User: The target is the PTS IIA-like nitrogen-regulatory protein PtsN, from Alphaproteobacteria.

Target sequence: MALADLLAPDAVIPALKANSKKQLLQELASKAAQITGLTEREIFEVILQRERLGSTGVGNGIAIPHGKLTTLPGIVGVFARLDQPIDFEALDDQPVDLVFLLLAPEGAGADHLKALSRIARVLRDQDTVAKLRASDQASAIYTFLTQDEASNAA

Starting minibinder: MTPKEKVIKFLRDHLQVLKDFIEEIDLGSPGNGRLLAVLVIDFLVLFRDFLIRLKREVRRARGEPQ

The predicted pose of the binder on its target:
Amino acid sequence: MALADLLAPDAVIPALKANSKKQLLQELASKAAQITGLTEREIFEVILQRERLGSTGVGNGIAIPHGKLTTLPGIVGVFARLDQPIDFEALDDQPVDLVFLLLAPEGAGADHLKALSRIARVLRDQDTVAKLRASDQASAIYTFLTQDEASNAA
Amino acid sequence: MTPKEKVIKFLRDHLQVLKDFIEEIDLGSPGNGRLLAVLVIDFLVLFRDFLIRLKREVRRARGEPQ
């Protein structure tokens, strides 16, 4: 599974404005609603349901909010870099500035967990993270997110 | 596929993802432990939801009310 399979170029937000964890999750749900045609409310609710089990702020300024939606035809991703780091209740108590939202259908099987694992592997790479933080253009950010999969496969 | 075979397939497929992730990471690093914890929580949620769906499927196949 490659990130290009779940992240479209127009699903990259290079400068997201949010002042709180709740607002951040609402902005991500809004973008995902634009991409999927589903409602912002239903997307936000499944993301919150997952967050209640434990923060998806995995550390080093990175969060991977995610949820399941029975109405999705396939796995969908949204990536955002925040203008200002925010308190996401992250597991290392650091503010978050890089966020990858993952939405998966109920019937995704192991692909749900494979997608989360792949996102986690890309975002633990410090060289990739540095490039994501340094880039101002959505197209460059998309390339850095999806390029490592192609390089590793070769 | 029988209900037992479905459970075995679910466990095999999802635990392979966790195994592959564990083999790639250095668990001595605190950041990698946190990532693994997120994946484990999601595995447990996915398994719970799978078992709920499987129970409904078995009940429907037996003609039982839900």

All structures and outcomes here come from computational prediction, with no measurement of binding behind them.

What happens in the first step, which changes the binder's valine 17 to leucine?

Reply: This variant is expected to be a much weaker binder. Val17, in the first helix, rests against the target's Leu113 and Lys114. Leucine keeps both and reaches target Ala110, while binder Arg53 loses contact with target Glu106. The contacts do not readily explain so large a drop. The starting sequence remains the working design.

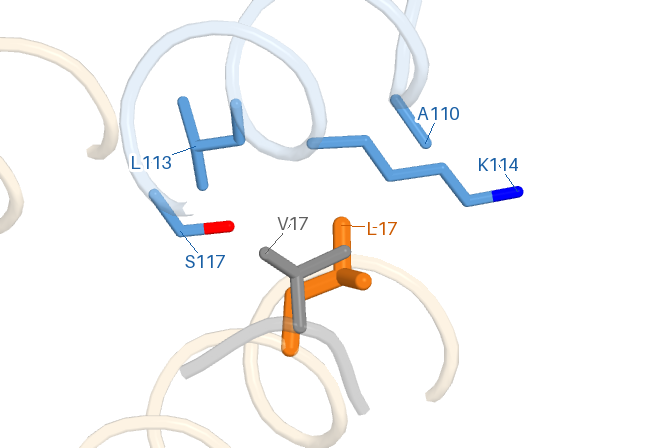
Valine 17 to leucine, with the old side chain gray, the new one orange and target Ala110, Leu113, Lys114 and Ser117 blue. Dashes in these pictures mark polar contacts in a single prediction; the discussion ignores those that don't recur across predictions.

User: What about isoleucine 41 to phenylalanine?

Reply: A much stronger binder is expected. Ile41, in the binder's second helix, touches the target's Arg50, and phenylalanine holds that contact while extending to target Leu53. The broad ring probably buries more nonpolar surface, against the leucine and along the arginine's side chain. Phe41 enters the working design.

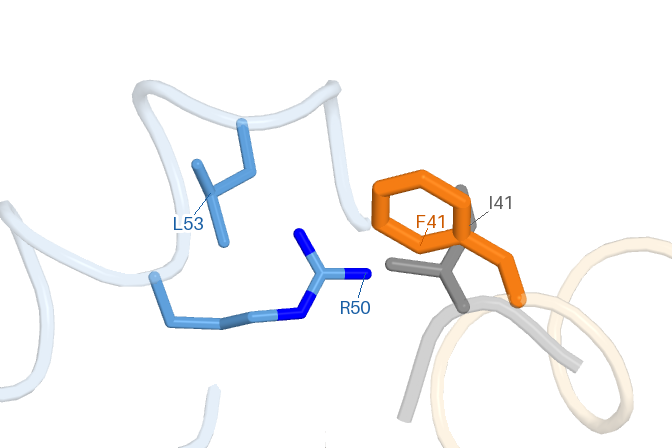
Isoleucine 41 to phenylalanine, beside target Arg50 and Leu53.

User: How does asparagine 32 to aspartate fare?

Reply: It is expected to give a stronger binder. Asn32, in the binder's second helix, only grazes the target's Arg124. Aspartate is similar in size but negatively charged, and forms a salt bridge with that arginine. This seems to outweigh the loss of a backbone hydrogen bond from binder Glu24 to the same residue. Asp32 is carried forward with Phe41.

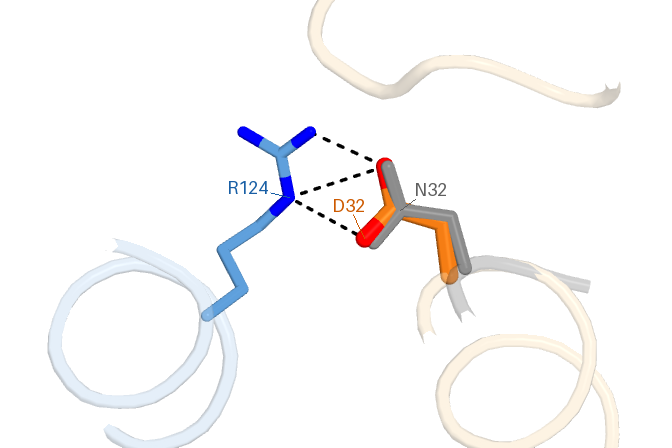
Asparagine 32 to aspartate, next to target Arg124.

User: And arginine 34 to glutamine?

Reply: The result is expected to be a weaker binder than the working design. From the second helix, Arg34 hydrogen-bonds to the backbone of target Val58 and lies against target Leu91 and Asp92, forming a salt bridge with the latter. The shorter, neutral glutamine only skims this loop region, which suggests that reach and charge matter here. Arg34 stays.

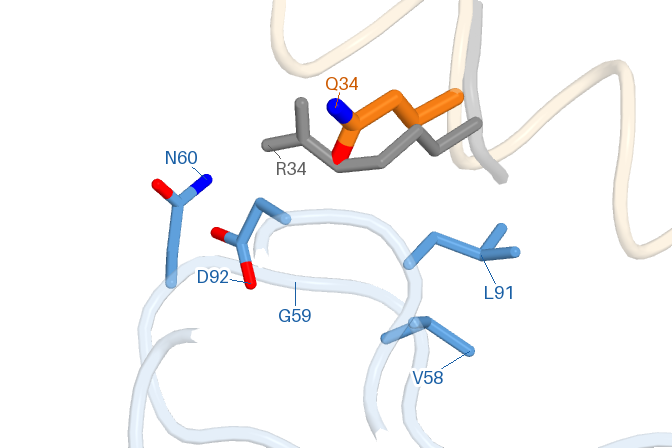
Arginine 34 to glutamine, among target Val58, Gly59, Asn60, Leu91 and Asp92.

User: What does aspartate 20 to lysine do?

Reply: Predicted binding is about the same. Asp20, in the binder's first helix, hardly meets the target's Arg121, and lysine instead touches Ala154 at the end of the target chain. The position is probably too peripheral for its charge to matter much, and the replacement is not kept.

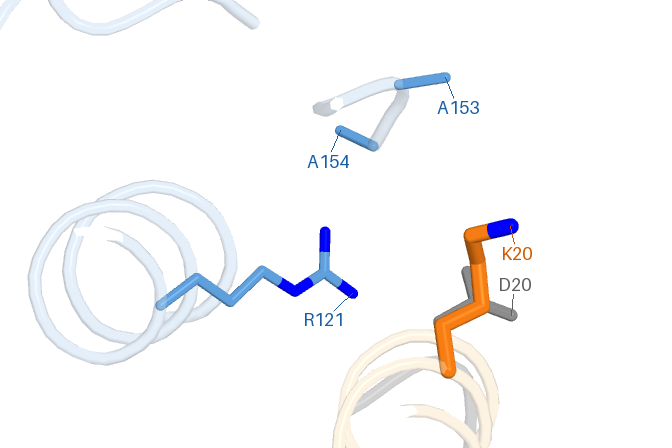
Aspartate 20 to lysine, with target Arg121, Ala153 and Ala154.

User: What comes of changing phenylalanine 21 to tryptophan?

Reply: This step is expected to yield a weaker binder. Phe21, in the first helix, sits against the target's Ala120 and Arg121. Tryptophan adds target Ser117 and Arg124, but binder Ile25 loses its own contact with Arg124. The larger ring may be crowding a neighbor in a patch that is already filled. The working design keeps Phe21.

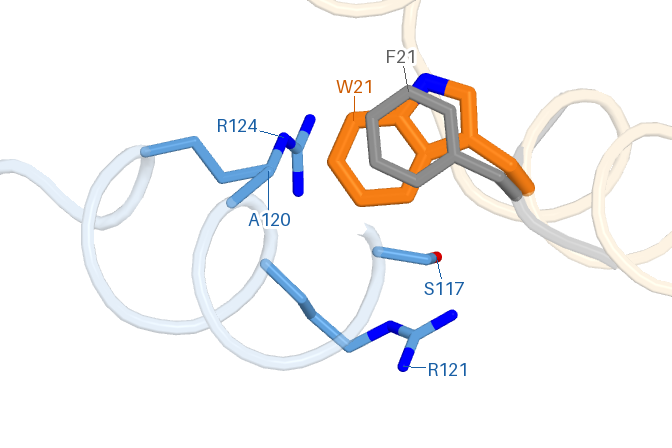
Phenylalanine 21 to tryptophan, facing target Ser117, Ala120, Arg121 and Arg124.

User: How about the binder's valine 58 to isoleucine?

Reply: No real change in binding is expected. This position lies late in the second helix, where neither side chain makes lasting contact with the target, so the extra carbon presumably has nothing to bury against it. Valine is retained.

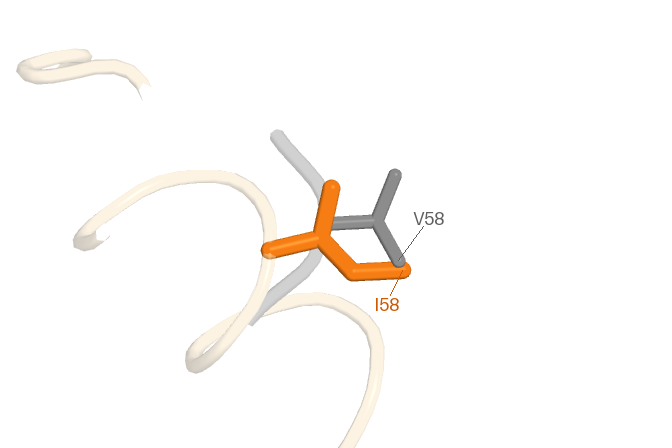
Binder valine 58 to isoleucine, with no target residue near enough to draw.

User: What follows from glutamate 24 to arginine?

Reply: The variant is expected to bind about as well as the working design. Glu24, in the first helix, forms a salt bridge with the target's Arg121. Arginine keeps the contact but brings like charges together, so the lack of a penalty is not obvious from the contacts. Water may screen the charges here. Glu24 stays in place.

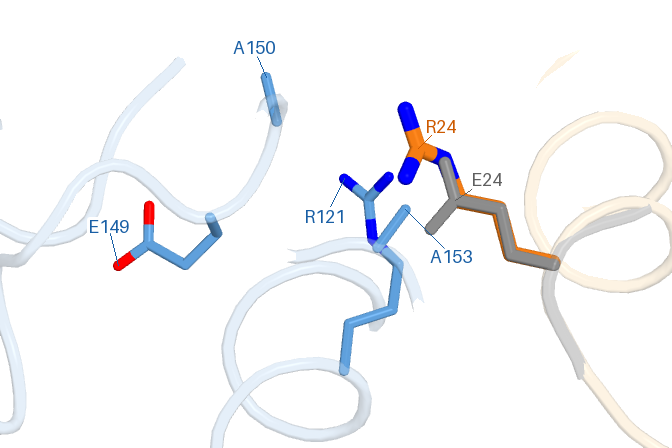
Glutamate 24 to arginine, near target Arg121, Glu149, Ala150 and Ala153.

User: And phenylalanine 41 to asparagine?

Reply: A weaker binder is expected. The ring covers the target's Arg50 and Leu53, whereas the small, polar asparagine scarcely reaches either. Together with the isoleucine comparison, this suggests that the site favors a large hydrophobic side chain. Phe41 remains.

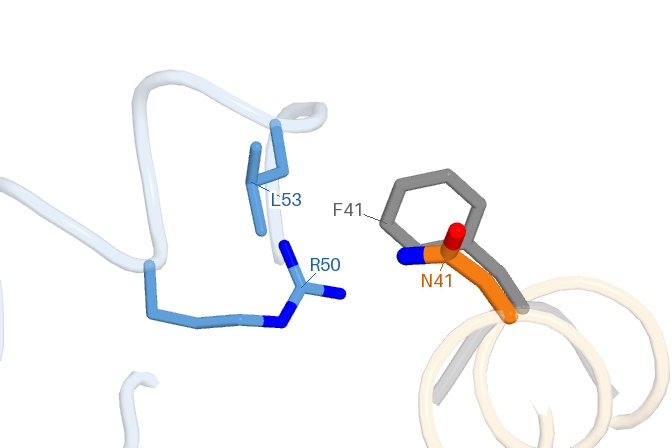
Phenylalanine 41 to asparagine, beside target Arg50 and Leu53.

User: What is the effect of aspartate 42 to threonine?

Reply: Expected binding is essentially unchanged. Asp42, in the second helix, makes a salt bridge with target Arg50, hydrogen-bonds to target His66 and touches target Leu116. Threonine hydrogen-bonds to both Arg50 and His66, keeps Leu116 and adds target Leu113, which may compensate for the missing charge. The working design continues with Asp42.

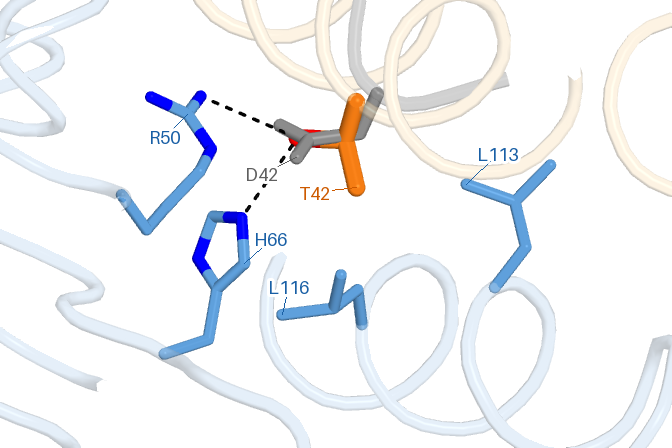
Aspartate 42 to threonine, among target Arg50, His66, Leu113 and Leu116.

User: What about arginine 53 to tyrosine?

Reply: Neither a stronger nor a weaker binder is expected. Arg53, further along the second helix, forms a salt bridge with Glu106 in a target loop, while tyrosine finds no consistent partner. That bridge apparently contributes little. The replacement is not adopted.

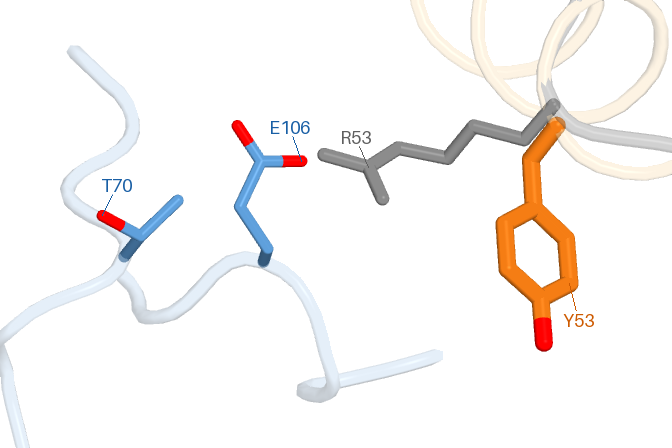
Arginine 53 to tyrosine, with target Thr70 and Glu106.

User: How does leucine 35 to tryptophan turn out?

Reply: It is expected to be a comparable binder. Leu35, in the second helix, nestles among the target's Val58, Ala120 and Arg124. Tryptophan keeps these and also reaches target Ile62, Ile64 and Leu123. There seems to be room for the ring, though the contacts do not explain why it brings no gain. Leu35 is kept.

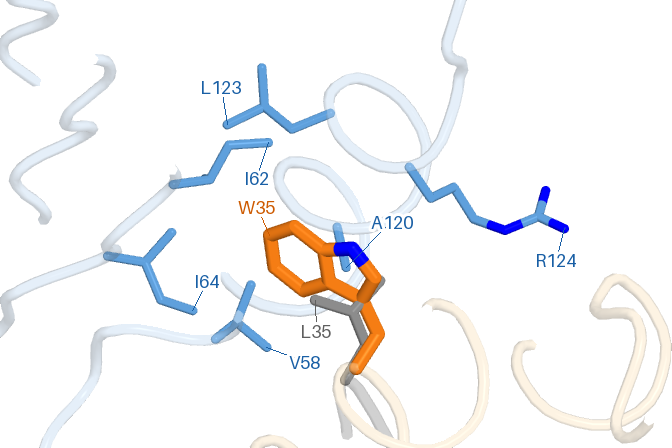
Leucine 35 to tryptophan, among target Val58, Ile62, Ile64, Ala120, Leu123 and Arg124.

User: And valine 17 to glutamine?

Reply: This one is expected to be a far weaker binder. Glutamine still touches the target's Leu113 and Lys114, so the contacts alone do not account for it. Since nonpolar leucine also fares badly, polarity is unlikely to be the whole reason. Both replacements are longer than valine, whose compact shape may suit a tight space. Val17 stays.

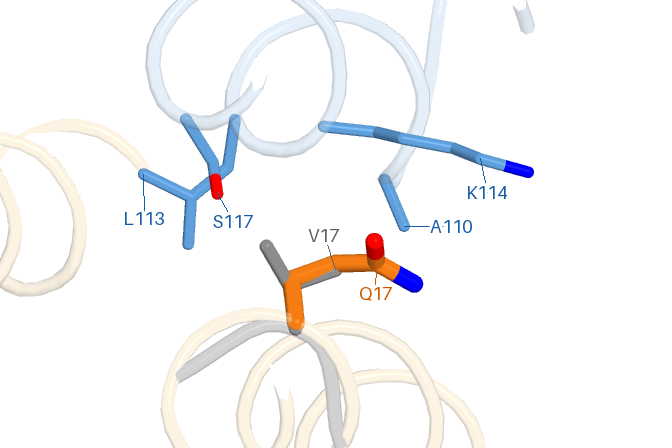
Valine 17 to glutamine, facing target Ala110, Leu113, Lys114 and Ser117.

User: What happens with aspartate 32 to glutamine?

Reply: The expectation is a weaker binder. Glutamine touches the target's Arg124 and hydrogen-bonds to it, but the salt bridge is gone, as is binder Ile25's contact with that arginine. Both neutral amides at this position trail aspartate, which points to the negative charge as the useful feature. Asp32 is retained.

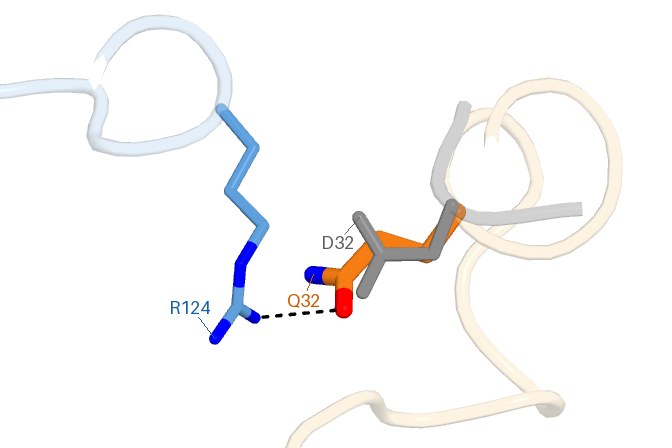
Aspartate 32 to glutamine, next to target Arg124.

User: How about histidine 14 to valine?

Reply: That replacement is expected to make a weaker binder. His14, in the first helix, spans the target's Ala110 and Leu113, whereas valine meets only Ala110. It is probably too short to help cover the hydrophobic leucine. The working design keeps His14.

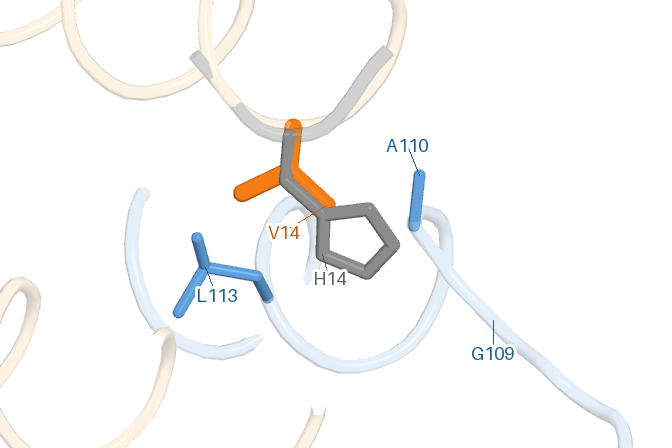
Histidine 14 to valine, near target Gly109, Ala110 and Leu113.

User: What does aspartate 49 to isoleucine do?

Reply: This variant is expected to be a weaker binder. Asp49, in the second helix, forms a salt bridge with the target's Lys68, while isoleucine has no stable contact with the target. Binder Arg53 also ends up near that lysine, so an attraction may have been traded for a repulsion. Asp49 stays.

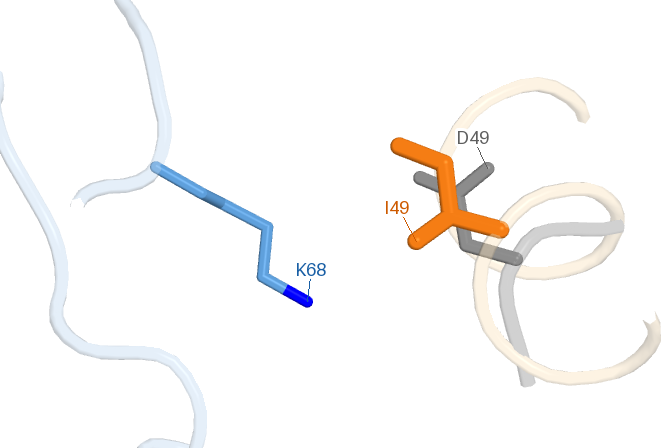
Aspartate 49 to isoleucine, beside target Lys68.

User: Which design is best overall, and what does this target want from a binder?

Reply: The best design carries isoleucine 41 to phenylalanine and asparagine 32 to aspartate. It is expected to be a much stronger binder than the start, and its interface is predicted with confidence.

Its sequence: MTPKEKVIKFLRDHLQVLKDFIEEIDLGSPGDGRLLAVLVFDFLVLFRDFLIRLKREVRRARGEPQ

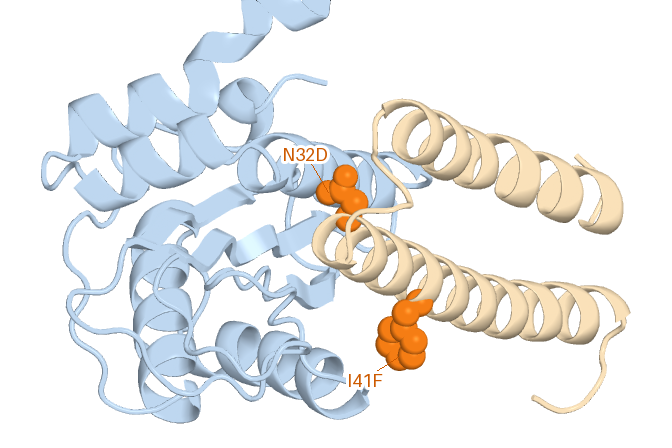
The whole complex, with the target pale blue, the binder pale orange and the side chains that differ from the start as orange spheres.

The predictions favor carefully sized side chains along the target helix that carries Ala110, Leu113 and Arg121. On the binder, that means histidine at 14, a compact valine at 17 and phenylalanine at 21. They also favor a large hydrophobic ring at binder position 41, against target Arg50 and Leu53. The binder's Leu18, Val38, Leu39 and Leu46 line the interface too, though no step tests them.

Around these, the predictions favor complementary charges: binder Asp32 for target Arg124, binder Arg34 for target Asp92 and binder Asp49 for target Lys68. Not every salt bridge counts equally, since those at binder positions 24, 42 and 53 each give way with little predicted effect. Position 42 accepts a hydrogen-bonding threonine, and 35 takes either leucine or tryptophan.

The changes to avoid in the binder, by these predictions, are longer side chains at 17 above all, extra bulk at 21, smaller residues at 14 or 41, and loss of charge at 32, 34 or 49.